# Reshaping a nanobody against a bacterial histidine kinase

The surface this nanobody covers is mostly helical, with small polar and hydrophobic side chains lying between an acidic residue and a basic one. It belongs to a HAMP domain-containing histidine kinase from a Chitinophagaceae bacterium. All structures and binding outcomes here are computed, not measured.

Target sequence: MKNMIAEQQTTSRLFQLVEQLVRSSQPSLTKSHSCVVNDIPEDLLVHTDQEMLSTVISGMLGIAITNAKDSCIRISATMNSNMVNLDLRDYNRFNSYSSASGLRHMQTLVSRIGGTLALVSRRQGEKTIALSFPCRQDAA

Starting nanobody: QVQLVESGGGLVQPGRSLRLSCAASGYTSGFSFMAWYRQAPGKQRELVASIFSGRITLYADSVKGRFTISRDNGKNTVYLQMNSLKPEDTAVYYCNVFFDDYWGQGTQVTVSS

Backbone model:
């Protein structure tokens, strides 16, 4: 039986959390001649299990960067009605997020934070890894 | 490129234990998420266990309570402790860094009387 250790929810700035994860990915970005642009609003606060959220976002970055080739990857987020929507977008036509095993692993983990993860093609040549998860607003 | 070397398989009787090891090398972005899969003859490869961080692990229902995934962060090595082995655990076991689709040769585990 899988049991989670007690959840620890904290309030944090999503921008700063993502900046830290991007910095940790810099060697891989350099090798693939790619970069990440963090378009998350600097004042967006999230109240959630920070360890779990960091793990999920790190996995999304890993999927995107491992398949990156001369790419500019953009990360954005919005909050609507206690739901955070975080998109990781890639506009390079040579890039592919088609690793089924990586996505399957991430979807199982994402469900633990009550979220959903999808790979979508909103425009020709654009791939988006889209994460949605609940975040309590009344803790602000 | 990531290189994965599995070891520790063998022939054992039901109810016994084995410990598999996977050495991972060639990372450029640091240590990442790791998993064990298995593939029995004529079947598709299936996820057995995953380790995302020191405390965040996932297991297939068929192995919960019997198998334990762990890793040695100092050596980039992941382990699978397999207890109370059953004949249906017979398969080739593979480790994988889940961000890469490279697979090694795997290590054979055979559980039979």

Numbering runs sequentially along each chain rather than following an antibody scheme. Substitutions are always in the binder, and each mutant is built on and compared with the current lead, initially the starting nanobody.

## S50->R

Problem: S50 in CDR2 hydrogen-bonds to target H105. What does S50->R do?

Solution: The mutant is predicted to bind more weakly and is dropped. It has no reliable docked position, so its contacts are unknown. Arginine may be too long for the space beside the histidine.

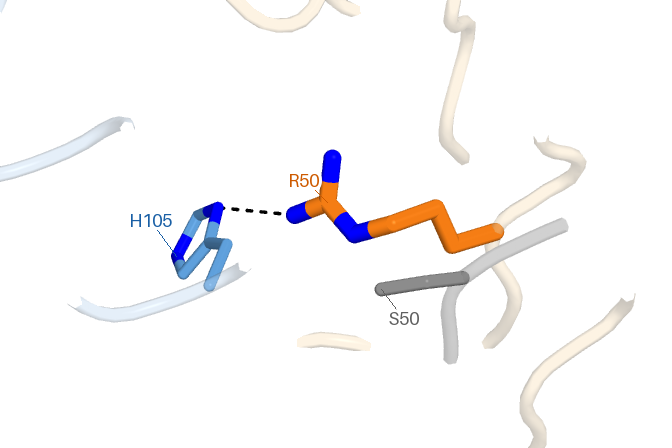
S50->R near target H105, with the old side chain gray, the new one orange and the target blue. Only one of the repeated predictions is pictured each time, with dashes for its possible hydrogen bonds; the text goes by what most predictions agree on, which may be fewer bonds.

## S53->T/D100->E

Problem: S53 in CDR2 hydrogen-bonds to target E51, while D100 in CDR3 grazes target T66. How does S53->T/D100->E fare?

Solution: Predicted affinity rises, and both substitutions are kept. T53 only brushes target E51 and T55, and E100 has no lasting partner. These sparse contacts do not explain the gain.

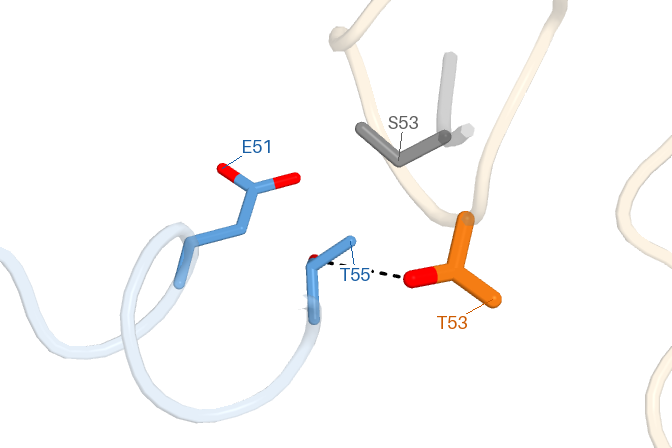
S53->T with target E51 and T55.

## G54->R/F98->V

Problem: G54 in CDR2 makes no consistent contact, and F98 in CDR3 lies against target G102, H105 and M106. What follows from G54->R/F98->V?

Solution: The modelled interface improves, making this the current lead. R54 also lacks a partner, and V98 just skims target G102 and H105. Binder F99 leaves target T66, but T53 now presses against and hydrogen-bonds to target E51, and binder R55 reaches target Q8. Either substitution may help CDR2 settle more closely.

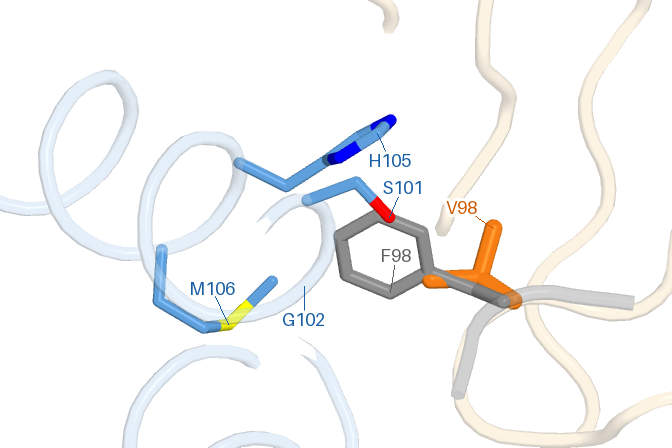
F98->V with target S101, G102, H105 and M106.

## F52->I/L58->I

Problem: In CDR2, F52 covers target T55, H105, M106 and L109, and L58 rests on target H105, T108 and L109. What is the effect of F52->I/L58->I?

Solution: Predicted affinity falls sharply, and the pair is discarded. I58 keeps the leucine's partners, but I52 loses target H105 and M106. Binder F33 gains target L109, while binder I56 loses it and T53 loosens against target E51. Isoleucine probably cannot span the patch that the flat ring covers.

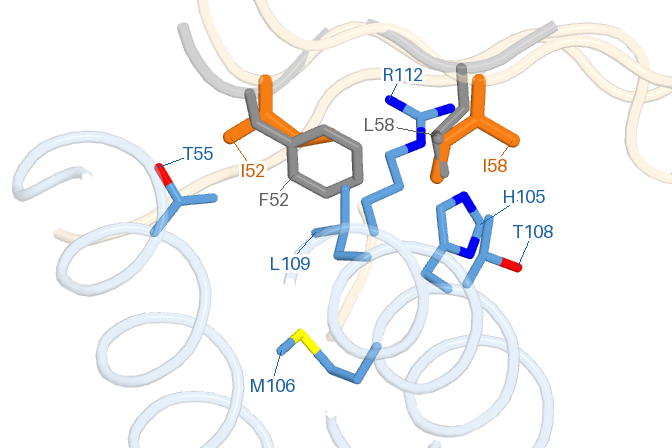
F52->I/L58->I with target T55, H105, M106, T108, L109 and R112.

## F33->N/F52->L/T53->S

Problem: F33 in CDR1 leans on target T55, F52 bridges target T55, H105, M106 and L109, and T53 hydrogen-bonds to target E51. How does F33->N/F52->L/T53->S compare?

Solution: This mutant is far inferior by the score and is set aside. S53 still holds target E51, but N33 hardly reaches target T55 and L52 misses target M106. The binder shifts, losing contacts that include the backbone hydrogen bond from its T57 to target R112. Removing both rings may leave it poorly seated, though no substitution can be blamed alone.

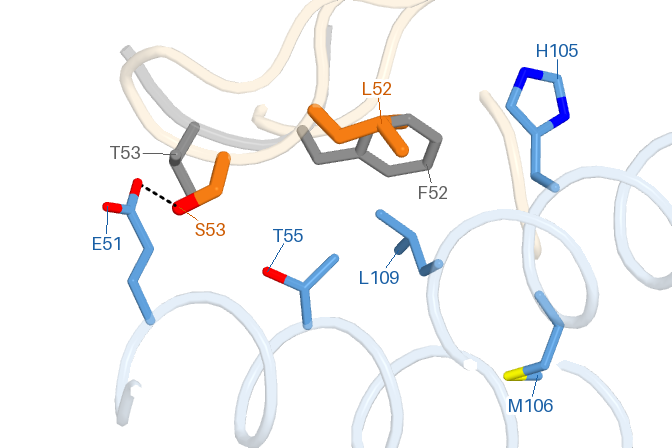
F52->L/T53->S with target E51, T55, H105, M106 and L109.

## L58->I

Problem: L58 sits against target H105, T108 and L109. What does L58->I do by itself?

Solution: Predicted affinity increases, and I58 joins the current lead. Its partners are unchanged, so any better fit from the altered branching is too subtle to show in the contacts. The result also points to F52->I as the harmful half of the earlier pair.

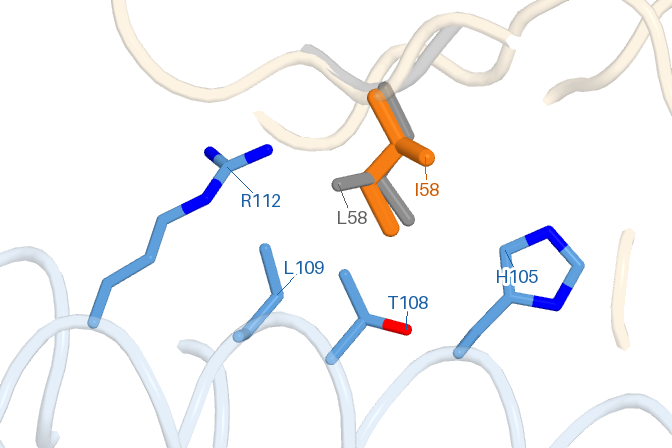
L58->I with target H105, T108, L109 and R112.

## R55->H/T57->V

Problem: In CDR2, R55 forms salt bridges with target D49 and E51, and the backbone of T57 hydrogen-bonds to target R112. What comes of R55->H/T57->V?

Solution: The modelled interface deteriorates, so the current lead stands. V57 preserves the backbone bond. H55 hydrogen-bonds to target E51, but the salt bridges are gone. The likelier cost is replacing a long cation with a shorter, mostly neutral ring beside these acids.

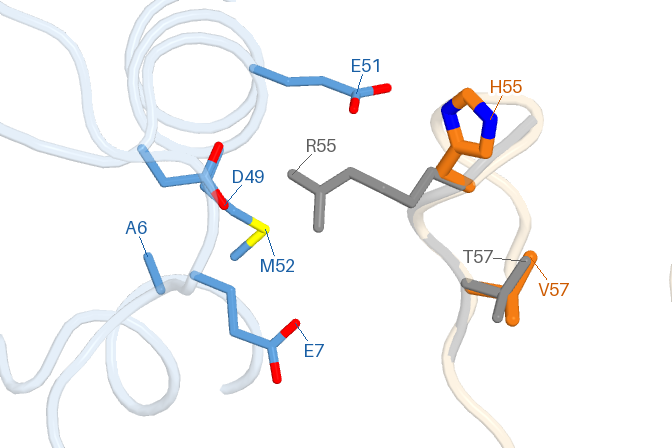
R55->H/T57->V with target D49, E51 and M52.

## T28->V/F52->W/I58->E

Problem: T28 in CDR1 grazes target K31, F52 spans target T55, H105, M106 and L109, and I58 meets target H105, T108 and L109. How does T28->V/F52->W/I58->E perform?

Solution: It is predicted to bind much more weakly and is rejected. V28 has no stable partner, W52 keeps the phenylalanine's, and E58 trades target H105 and L109 for a salt bridge with target R112. Binder F31 moves from target L61 and G62 to L21 and S24. The larger ring may displace CDR1, or the salt bridge may not repay the lost hydrophobic contact.

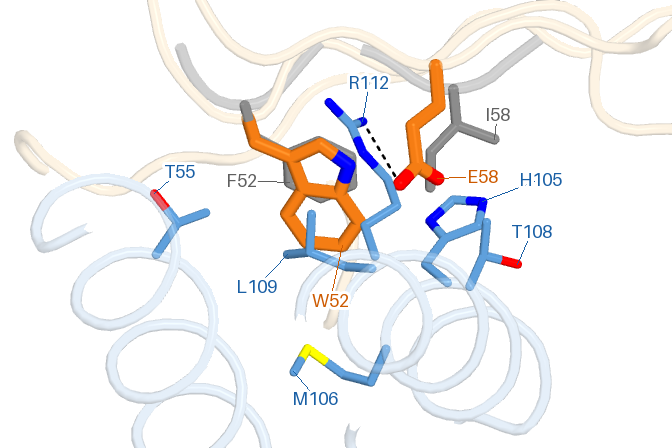
F52->W/I58->E with target T55, H105, M106, T108, L109 and R112.

## A35->L/T53->D

Problem: A35 in CDR1 lightly touches target H105, and T53 hydrogen-bonds to target E51. What happens with A35->L/T53->D?

Solution: Predicted affinity decreases steeply, and neither substitution is kept. The mutant cannot be placed with confidence. Aspartate might repel target E51, leucine might crowd target H105, or both.

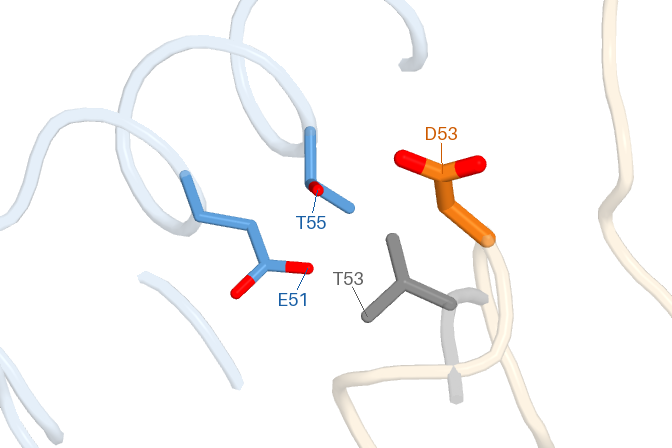
T53->D with target E51 and T55, the mutant laid onto the earlier design's pose.

## T28->V/S50->V

Problem: T28 skims target K31, and S50 hydrogen-bonds to target H105. Where does T28->V/S50->V leave the design?

Solution: Predicted affinity is about the same, and the current lead stays. V28 makes no regular contact. V50 nestles against target H105, which gains a hydrogen bond from binder Y37, while binder F52 loses target H105 and M106. Given the arginine result, small size may matter more at position 50 than the hydroxyl.

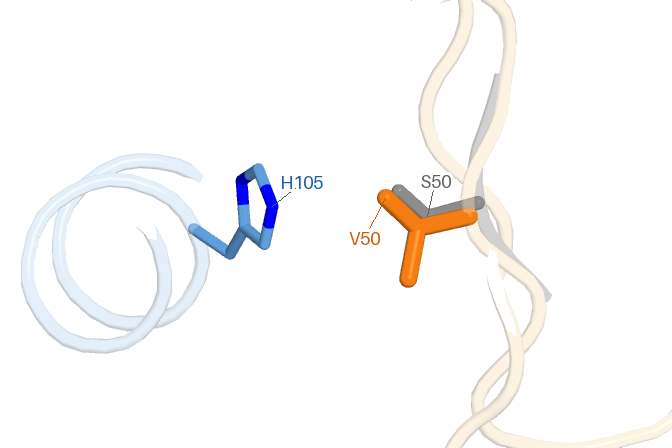
S50->V with target H105.

## F31->L/F33->W

Problem: In CDR1, F31 contacts target S25, S58, L61 and G62, and F33 contacts target T55, S58 and M106. What does F31->L/F33->W change?

Solution: The score is essentially level, so the pair is not adopted. L31 disengages, W33 adds target G59 to the old partners, and binder F99 loses target G62. Gains and losses may cancel, or the ring at position 31 may contribute little.

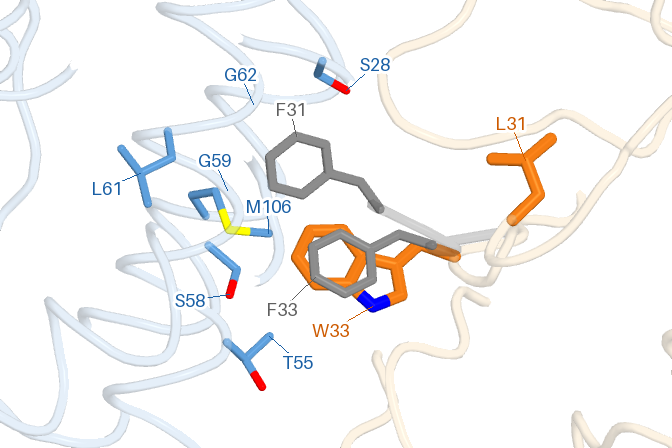
F31->L/F33->W with target T55, S58, G59, L61, G62 and M106.

## F31->L/F33->R/F99->I

Problem: F31 and F33 both touch target S58 among other partners, and F99 in CDR3 lies over target G59, G62, I63 and G102. How does F31->L/F33->R/F99->I fare?

Solution: The mutant is predicted to bind more tightly and becomes the current lead. L31 again has no firm contact, R33 hydrogen-bonds to target S58, and I99 retains target G59, G62 and I63. A polar partner may suit the serine, and a compact hydrophobe the glycine-rich helix face, but their contributions cannot be separated.

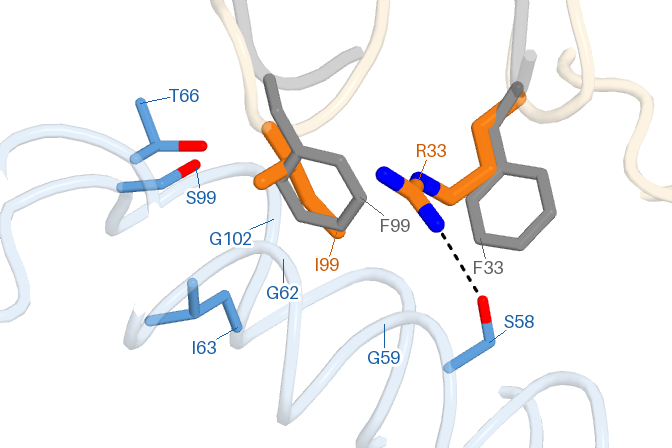
F33->R/F99->I with target S58, G59, G62, I63 and G102.

## I56->L

Problem: I56 in CDR2 fits against target E51, M52 and L109. What does I56->L bring?

Solution: Predicted affinity hardly moves, and isoleucine stays. L56 keeps target E51 and M52 and exchanges L109 for T55. Branched hydrophobes of this size seem to serve equally.

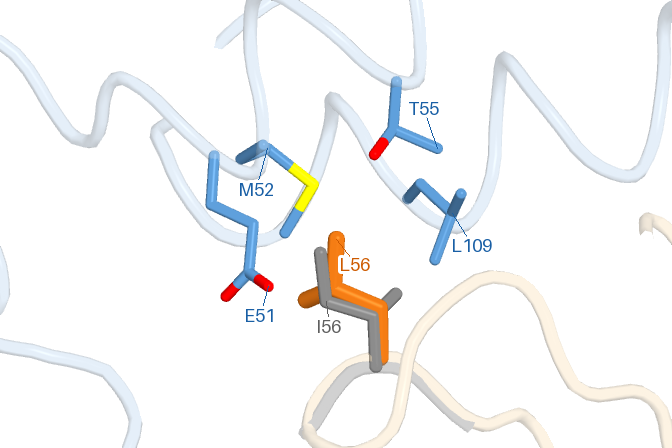
I56->L with target E51, M52, T55 and L109.

## D101->T

Problem: D101 in CDR3 has no persistent contact with the target. What is the effect of D101->T?

Solution: The modelled interface deteriorates markedly, so aspartate is retained. T101 brushes target T66, and binder E100 gains hydrogen bonds to target S101 and the G102 backbone. However, binder R33, V98 and I99 lose target S58, H105 and G59, respectively. D101 may help position CDR3 from outside the interface.

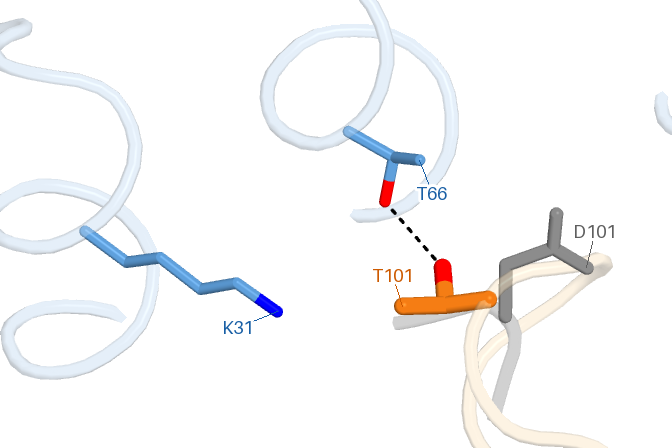
D101->T with target K31 and T66, the old binder laid onto the new pose.

## E100->D

Problem: E100 just reaches target T66. What does the reversion E100->D do?

Solution: The two designs are comparable by the score, and E100 remains. D100 hydrogen-bonds to target T66 and binder I99 gains target G102, without evident benefit. Either acid appears acceptable.

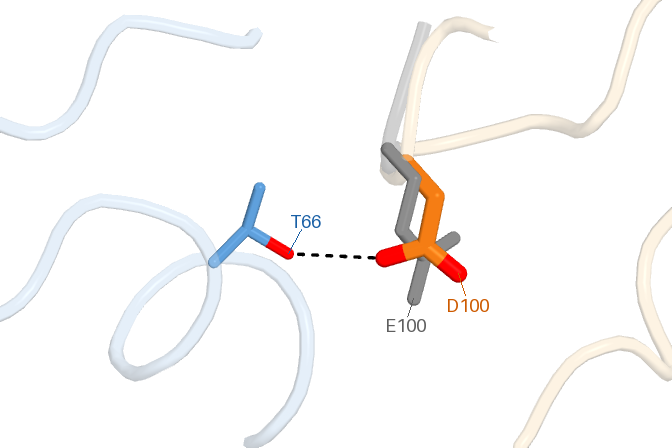
E100->D with target T66.

## R33->E/F52->Y/I58->F

Problem: R33 hydrogen-bonds to target S58, F52 covers target T55, H105, M106 and L109, and I58 rests against target T108 and L109. How does R33->E/F52->Y/I58->F compare?

Solution: Predicted affinity falls a long way, and the mutant is abandoned. E33 hydrogen-bonds to target H105 instead, and F58 also reaches that histidine. Y52 loses target H105 and M106, binder L47 loses H105, and the T57 backbone bond to target R112 breaks. Added bulk or the reversed charge may unseat CDR2.

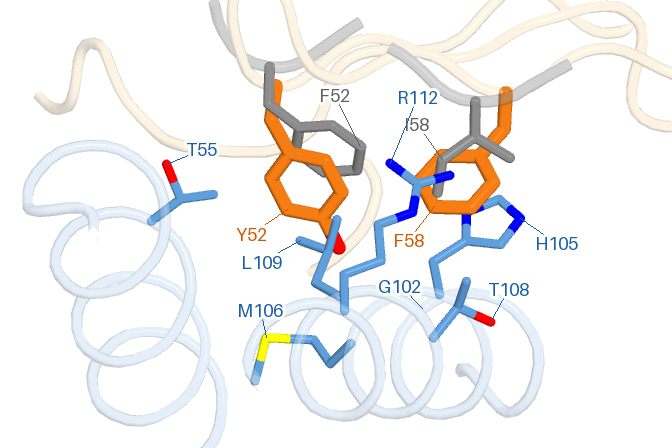
F52->Y/I58->F with target T55, H105, M106, T108, L109 and R112.

## I56->M

Problem: I56 touches target E51, M52 and L109. What comes of I56->M?

Solution: Predicted affinity decreases, leaving the current lead in place. M56 has the same partners as leucine did, so those contacts do not explain the difference, though binder R55 loses target Q8. A flexible, unbranched chain may brace the loop less well.

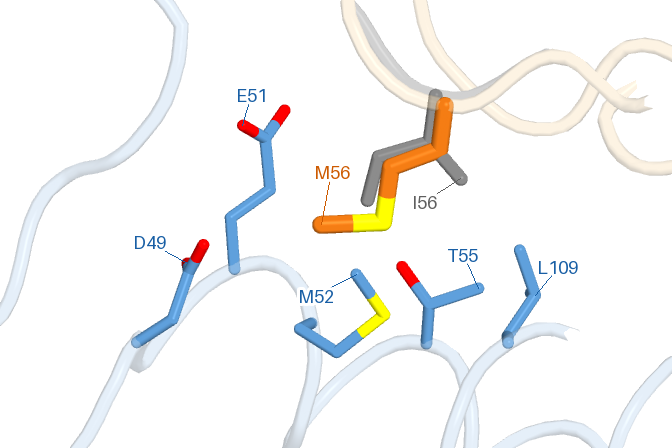
I56->M with target E51, M52, T55 and L109.

## What this target wants from a binder

The best design carries F31->L/F33->R/S53->T/G54->R/L58->I/F98->V/F99->I/D100->E. It is predicted to bind far more tightly than the starting nanobody, with a confidently modelled interface.

Final nanobody: QVQLVESGGGLVQPGRSLRLSCAASGYTSGLSRMAWYRQAPGKQRELVASIFTRRITIYADSVKGRFTISRDNGKNTVYLQMNSLKPEDTAVYYCNVVIEDYWGQGTQVTVSS

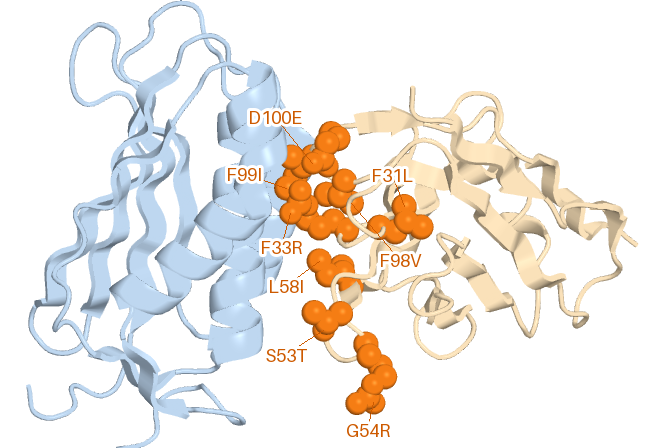
The final complex, with the target pale blue, the binder pale orange and side chains that differ from the start as orange spheres.

The predictions favor an interface carried mainly by CDR2. At its centre, F52 spans target T55, H105, M106 and L109. Every mutant replacing it fares much worse, although each also carries other substitutions. Branched hydrophobes flank it: isoleucine or leucine at 56 against target M52, and isoleucine at 58 against target T108 and L109. Binder L47, V98 and a small residue at 50 surround target H105.

Around this core, the predictions favor T53 and a positively charged R55 facing target E51, with R55 also reaching target D49, and the T57 backbone bonded to target R112. They support R33 at target S58 and I99 over target G59, G62 and I63, introduced together with L31. They also favor keeping D101, despite its lack of direct contact.

The substitutions to avoid, by these predictions, are arginine at 50, methionine at 56, threonine at 101 and any tested replacement for F52. Leucine at 35, an acid at 33, 53 or 58, phenylalanine at 58 and loss of the charge at 55 are also suspect, though tested only in combination.